Substitutions in a minibinder against 5-carboxymethyl-2-hydroxymuconate isomerase

The target was 5-carboxymethyl-2-hydroxymuconate isomerase from Agarivorans, and the binder was a helical minibinder of 85 residues. All structures were modelled, and all binding outcomes were predicted from them rather than measured.

Target sequence: MPHCIVEYSKDLPTTFDIEQVLLSLFEVLKDSAEFEEASIKLRAIAYPDLLSGLDEHSFVHVRLHILSGRSTAQKRALTEAMVEHLSPQLNMVKSLSAEVVDIQRESYSKRVI

Starting binder sequence: MEEERERRFREIKRGFLEALRELWREAEENGEDYSDLAFVEHIAFARILRRAFPGDEEYRERFRREFVEIRETMVRLYEEFLASR

Folding the sequences together gives this model.
């Protein structure tokens, strides 16, 4: 059950399109063939209050929450694919990063109607 | 005409199978996890397909089905190979 959360700096240029970012991530997750398409859930949040160790603070960070059990190599392949697919459309963003966070299977519950 | 697009898809698919055959040898020789290597390669080919068929959901859907089938078959054969030696 993937939950894909995009966190980003507010006040990015108008060329930044969060809906296109979410669609692009949806494509990567679908093409991996690891998840039921109907189970993929994406959402985003902009952060208005920022502090960076550098002068530039623009960022996009992707957090993919998926059930545990995949190897580090498999998780790395997913994060690399997300960064690679997003990079061409995010040239106005200084920092683009992605990570996988394992959801502990024993503590995960859901209901679908 | 879909003839050129179908040829391109088949060439990419052939390349995937060849890459999986090469990874079989690497896994055997280096003691690496073939399932991991095959998964990484599948993700790499997903990028190739997205670039080759931008906006074409029909070929993208074929990729999801056909390349998974190939990958899972090769992984199963590799596991049977290990069990048999």
């Amino acid at each position: 059950m993937p939950h894909c959360i995009v966190e980003y700096s507010k006040d990015l240029p108008t060329t930044f399109d969060i809906e296109q970012v979410l669609l692009s991530l949806f494509e990567v997750l679908k093409d991996s063939a690891e998840f039921e398409e109907a189970s993929i859930k994406l959402r985003a949040i902009a952060y208005p209050d920022l502090l960076s160790g550098l002068d530039e603070h623009s960022f996009v960070h992707v957090r993919l929450h998926i059930l545990s059990g995949r190897s580090t190599a498999q998780k790395r392949a997913l994060t690399e694919a997300m960064v690679e697919h997003l990079s061409p459309q995010l040239n106005m963003v200084k920092s683009l990063s992605a990570e996988v966070v394992d959801i502990q299977r024993e503590s995960y519950s859901k209901r679908v109607i | 005409m879909e003839e050129e697009r179908e040829r391109r898809f088949r060439e990419i698919k052939r390349g995937f199978l060849e890459a999986l055959r090469e990874l079989w040898r690497e896994a055997e020789e280096n003691g690496e996890d073939y399932s991991d290597l095959a998964f990484v390669e599948h993700i790499a080919f997903a990028r190739i397909l997205r670039r080759a068929f931008p906006g074409d959901e029909e070929y993208r859907e074929r990729f999801r089905r056909e390349f998974v089938e190939i990958r899972e078959t090769m992984v199963r054969l590799y596991e049977e190979f290990l069990a048999s030696r």

The site spanned two stretches of the target. One was largely acidic, with helical E27, V28, K30, D31 and S32 leading into loop residues A33 and E34. The other ran from loop residue S71 into helical A73, Q74, A77, L78, A81, E84 and H85. The binder faced them with helices 2 and 3. Each variant was built on and compared with the best design so far, called the reference.

When introduced into the starting binder, S35→A, V40→A and R64→N greatly impaired predicted binding. On helix 2, S35 had only grazed target Q74, and V40 target A73 and A77. R64, on helix 3, had lain against target K30 and D31, forming a salt bridge with the latter. Losing that bridge was a plausible cause, but the variant could not be placed reliably and no substitution was isolated.

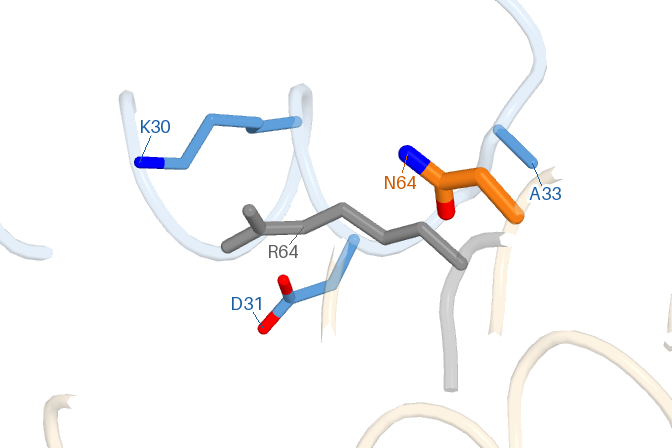
Binder R64→N beside target K30, D31 and A33, with the old side chain gray, the new one orange and target residues blue. Here and below, any dashes link polar atoms that lie close in one sampled model; the discussion ignores those that don't recur across predictions.

Predicted affinity after R60→N stood far below that of the reference. R60, on helix 3, had formed salt bridges with target E27 and D31. The variant had no dependable bound arrangement, but a short, neutral asparagine presumably could not replace a long cation reaching toward these carboxylates.

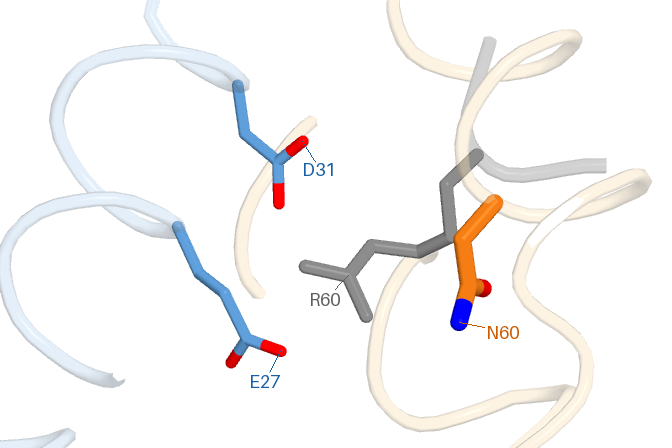
Binder R60→N near target E27 and D31, with the variant laid onto the earlier design's pose.

Per the model, E26→R enhanced recognition of the target. Neither side chain at this helix 1 position kept a lasting contact with the target, so contacts did not explain the gain. A more positive binder may simply have suited the acidic site. This variant became the reference.

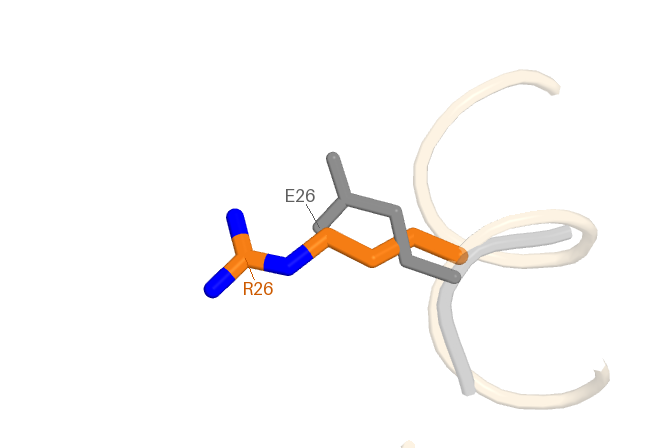
Binder E26→R, with no target residue close enough to be drawn.

F39→L with R71→K sharply weakened predicted binding. F39, on helix 2, had rested against target E34, Q74, A77 and L78, spanning both stretches of the site, while R71, on helix 3, had paired with target E34. Leucine lacks the broad aromatic face and lysine the forked guanidinium group. Either loss could have mattered, and no reliable complex emerged to tell them apart.

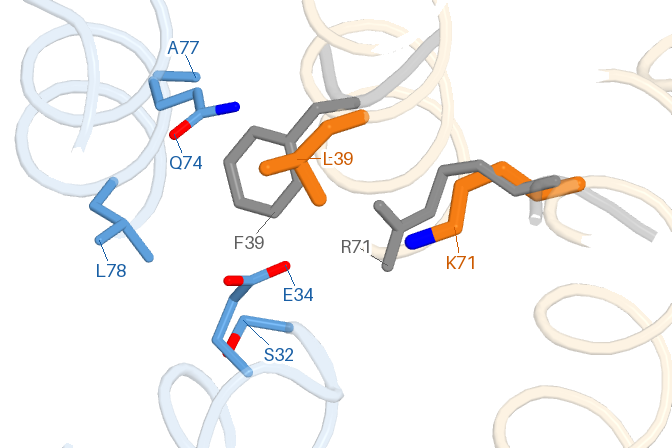
Binder F39→L and R71→K with target S32, E34, Q74, A77 and L78.

When introduced together, F39→I, R60→A and R64→K severely impaired modelled binding and left the binder's placement uncertain. They removed the aromatic ring along with arginines that, in this reference, both bridged to target E27 and D31. Keeping a hydrophobic residue at 39 and a cation at 64 was not enough, although losing the charge at 60 might alone have accounted for the drop.

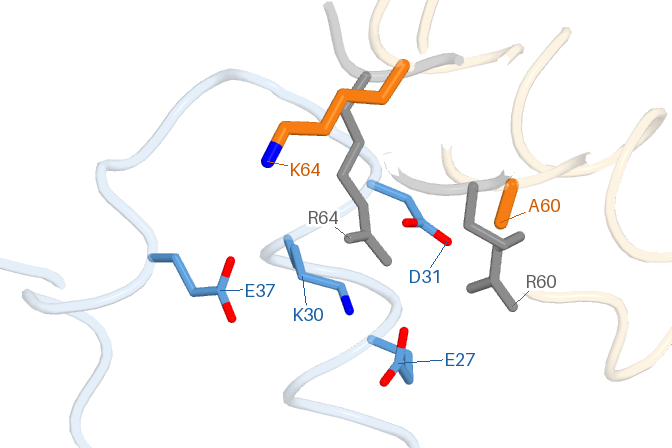
Binder R64→K and R60→A with target E27, K30, D31 and E37.

Computed affinity after S35→G, R50→K and R71→E fell far below that of the reference. Position 35 still brushed target Q74. On helix 2, K50 kept the salt bridge to target D31 and added E27, but gave up the arginine's packing against H85. E71 lost the bridge to target E34, plausibly through charge repulsion. Binder H42 also shifted its hydrogen bond from the backbone of target D31 to that of S32, and binder F63 came off D31.

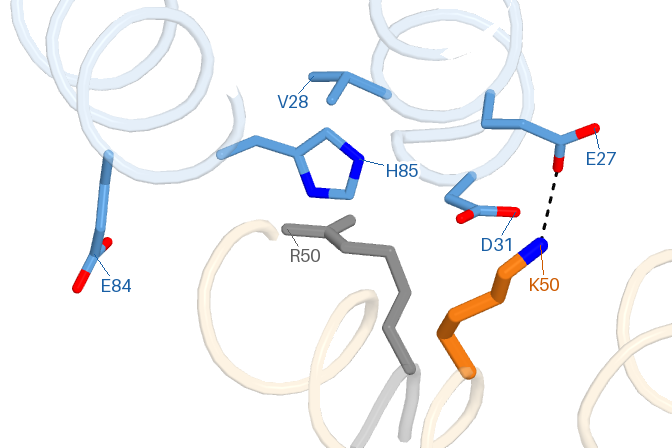
Binder R50→K with target E27, V28, D31, E84 and H85.

Per the model, I43→M with P54→A enhanced recognition. M43, on helix 2, sat against target S32 as isoleucine had, while loop position 54 had no persistent target contact before or after. Binder F39 gained packing against target S32, and binder R50 against target D31. The flexible, unbranched methionine may have let the helix settle more snugly, though A54 could also have contributed. Both substitutions were carried forward.

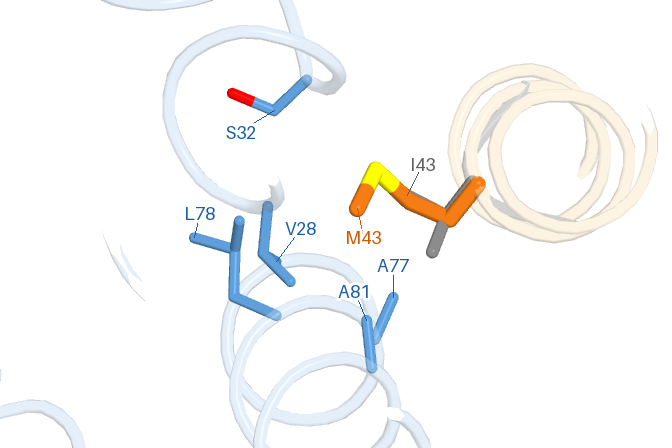
Binder I43→M with target V28, S32, A77, L78 and A81.

D36→E weakened predicted binding. D36, on helix 2, had hydrogen-bonded to target S71 and Q74 while resting against A73. Glutamate held on to S71 and A73 but lost Q74. Binder V40 and M43 picked up packing on target A73 and A77, respectively, as binder F39 lost A77. The extra methylene seemed to fit this polar spot less well.

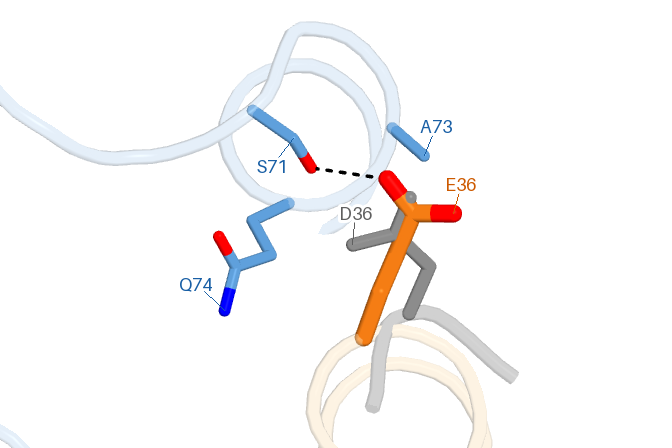
Binder D36→E with target S71, A73 and Q74.

When introduced alone, R71→Y greatly impaired predicted binding. The salt bridge to target E34 gave way to a glancing contact, and binder F39 lost its packing against target S32. This suggested that E34 was much better served by a positive partner than by a neutral aromatic ring.

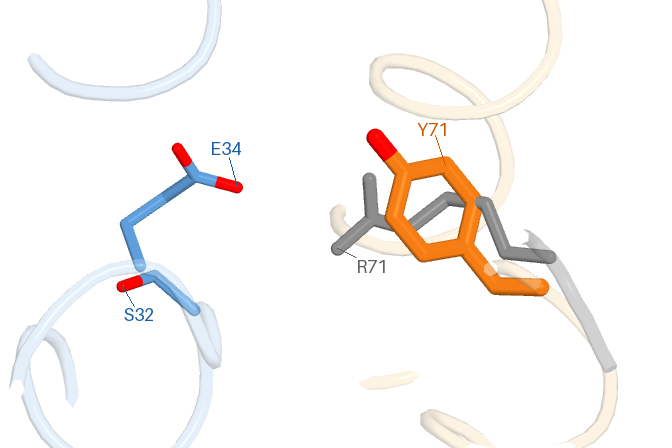
Binder R71→Y with target S32 and E34.

Expected affinity after D36→N and R47→K stood below that of the reference. N36 retained its contacts with target S71 and A73 but lost the hydrogen bond to Q74. K47, on helix 2, preserved both packing and a salt bridge with target E84. Binder E61 also came near the like-charged target E37. The contacts pointed more toward position 36 than 47, without separating their effects.

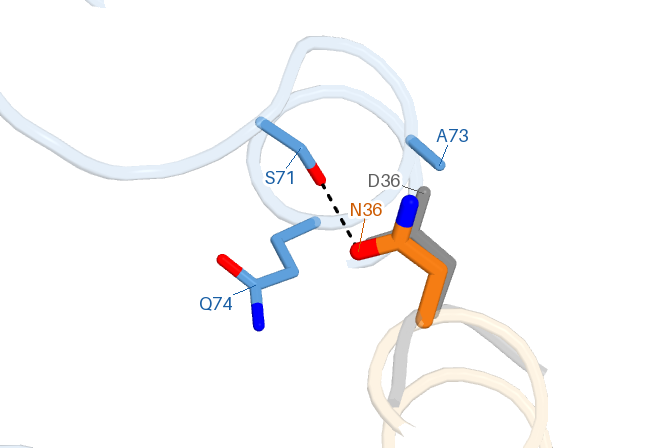
Binder D36→N with target S71, A73 and Q74.

Per the model, S35→Y, V40→N and R50→H strongly impaired recognition, and no trustworthy pose was found. R50 had lain against target D31 and H85 and paired with the D31 carboxylate, a role that a shorter, mostly neutral histidine would fill poorly. Added bulk near target Q74, or a polar amide near A73 and A77, could also have hurt.

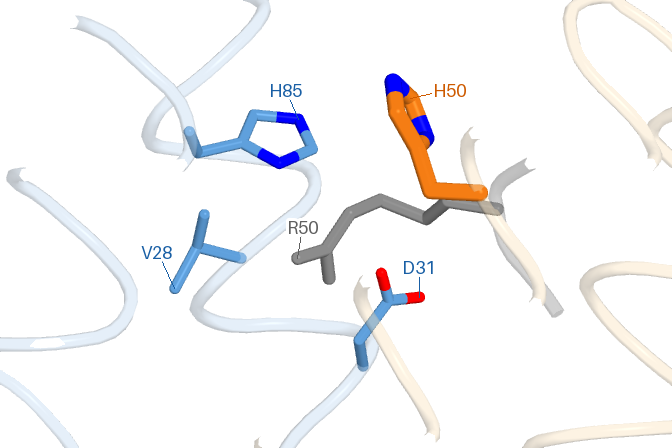
Binder R50→H with target V28, D31 and H85.

M43→R greatly weakened modelled binding. Methionine had packed against target S32, with nonpolar V28, A77, L78 and A81 nearby. The variant could not be positioned with confidence, but burying a charge in those surroundings was a likely penalty, despite the acidity elsewhere in the site.

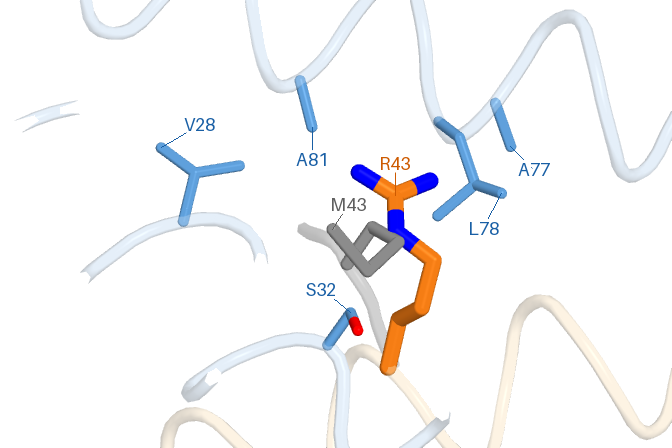
Binder M43→R with target V28, S32, A77, L78 and A81.

When introduced together, D36→E, R60→K and V68→G had about no net effect on predicted binding. E36 again lost target Q74, K60 bridged to target E27 but not D31, and G68, on helix 3, gave up most of valine's contact with target A33. New contacts may have compensated: binder M43 met target A77, binder R50 met target E27, and binder R71 hydrogen-bonded to the target S32 backbone. The reference was unchanged.

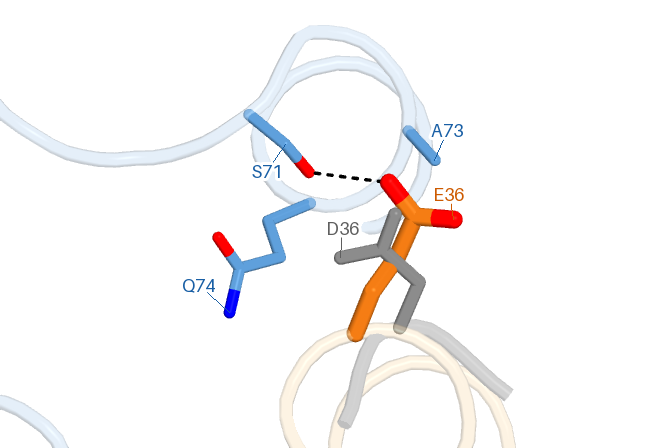
Binder D36→E with target S71, A73 and Q74.

Predicted affinity after A46→M, V68→G and E72→K stood above that of the reference. On helix 2, M46 lay against target D31, which alanine had scarcely reached. G68 only skimmed target A33, but K72, on helix 3, hydrogen-bonded to that residue's backbone, where glutamate had made no stable contact. Further hydrogen bonds joined binder S35 to target Q74, and binder R64 and R71 to the backbones of target E27 and S32, respectively. These gains apparently outweighed losing the binder R47 salt bridge to target E84 and the packing of binder R50 and F63 on target D31. No substitution could be credited alone, and all three entered the reference.

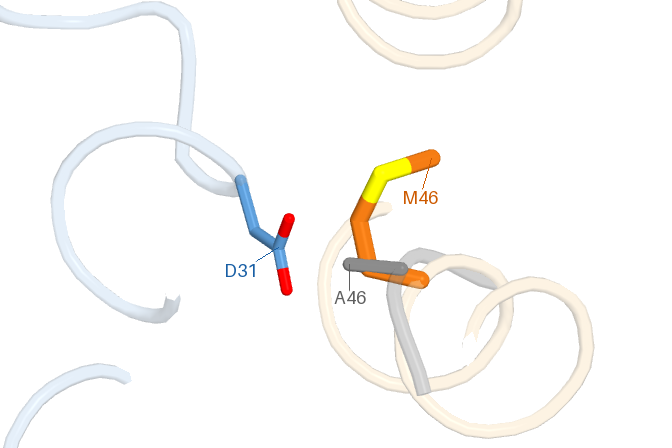
Binder A46→M with target D31.

Per the model, R60→V, R71→Y and K72→P severely impaired recognition. V60 lost the salt bridge to target E27, Y71 offered only a hydrogen bond to target E34, and P72 lost target A33. Proline may also have strained helix 3. Binder R50 and R51 lost their bridges to target E84, and binder S35 its bond to target Q74. New bridges from binder R47 to target E84 and from R50 to target E27 evidently did not make up the difference.

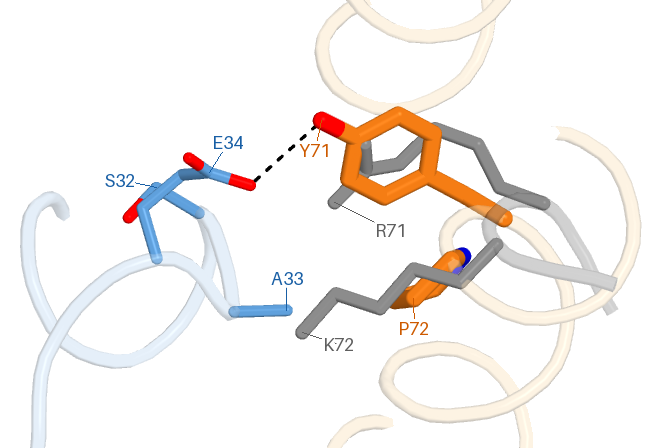
Binder R71→Y and K72→P with target S32, A33 and E34.

L17→I had essentially no effect on predicted binding. Neither residue at this helix 1 position engaged the target steadily, and the exchange preserved size and hydrophobicity. Binder R64 lost its hydrogen bond to the target E27 backbone at little apparent cost. The reference kept L17.

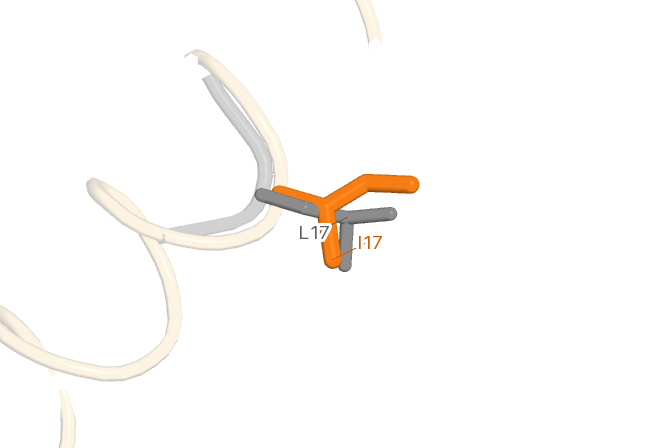
Binder L17→I, with no target residue near enough to be drawn.

When introduced into the reference, R60→N and F63→K impaired computed binding. N60 lost the salt bridge to target E27, and K63, on helix 3, lost phenylalanine's faint contact with target D31. The new lysine thus did not take over the arginine's role. The drop was milder than with R60→N earlier, but both the background and the accompanying substitution differed.

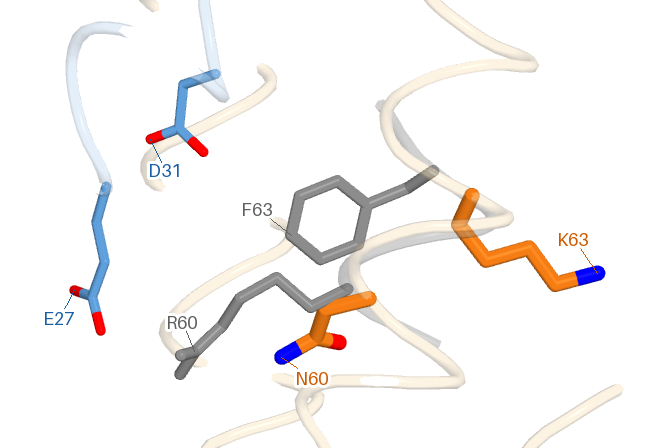
Binder R60→N and F63→K with target E27 and D31.

Modelled affinity after R71→Y alone, now in the design carrying M46, G68 and K72, stood below that of the reference. Tyrosine hydrogen-bonded to target E34 but lost the salt bridge and the bond to the S32 backbone. Binder S35 and R64 also lost hydrogen bonds, while binder R47 regained its bridge to target E84 and binder K72 packed against target A33. The new contacts may explain why tyrosine cost less here than before.

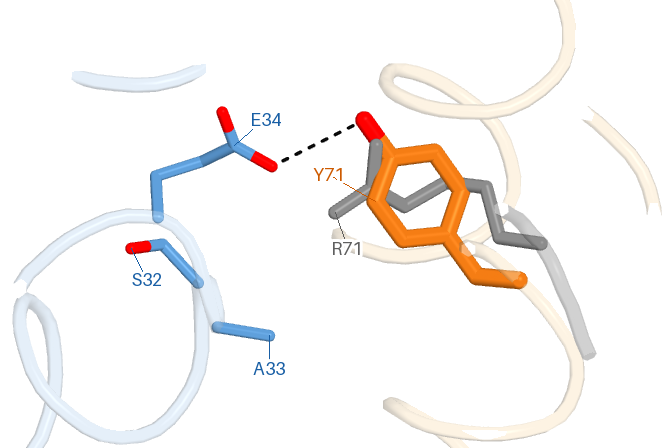
Binder R71→Y with target S32, A33 and E34.

The best design overall carried E26→R, I43→M, A46→M, P54→A, V68→G and E72→K. It was predicted to bind far better than the starting binder, and its interface was modelled with confidence.

Final binder sequence: MEEERERRFREIKRGFLEALRELWRRAEENGEDYSDLAFVEHMAFMRILRRAFAGDEEYRERFRREFGEIRKTMVRLYEEFLASR

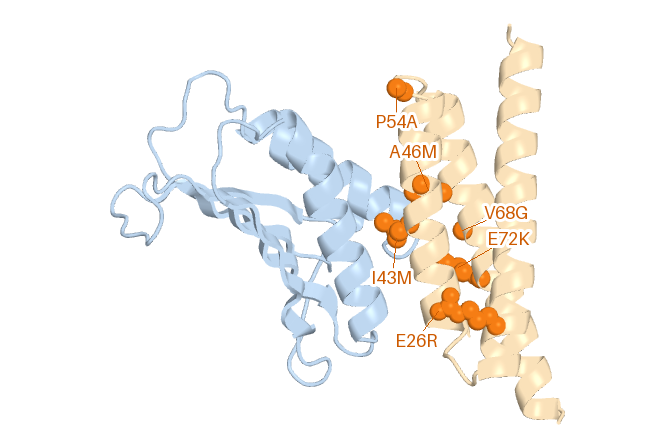
The whole final complex, with the target pale blue, the binder pale orange and side chains that differ from the start as orange spheres.

The predictions favored a binder with a closely packed centre on helix 2. Its best form had aromatic F39 against target S32, E34, Q74, A77 and L78, H42 bonded to the target D31 backbone, and flexible M43 and M46 against target S32 and D31. F39 was replaced, and the methionines introduced, only alongside other substitutions, so their individual worth remained an inference. At binder position 36, a short aspartate reaching both target S71 and Q74 was preferred.

Around that centre, the predictions favored long, positive binder side chains: R60 toward target E27, R64 toward E27 and D31, R50 toward D31 and E84, R51 toward E84, R71 toward E34, and K72 toward the A33 backbone. The evidence was clearest at 60 and 71, with lysine at 60 tolerated in one combination. The predictions disfavored removing the positive charge at either position, placing arginine in the largely nonpolar surroundings of 43, and lengthening D36 without compensating changes.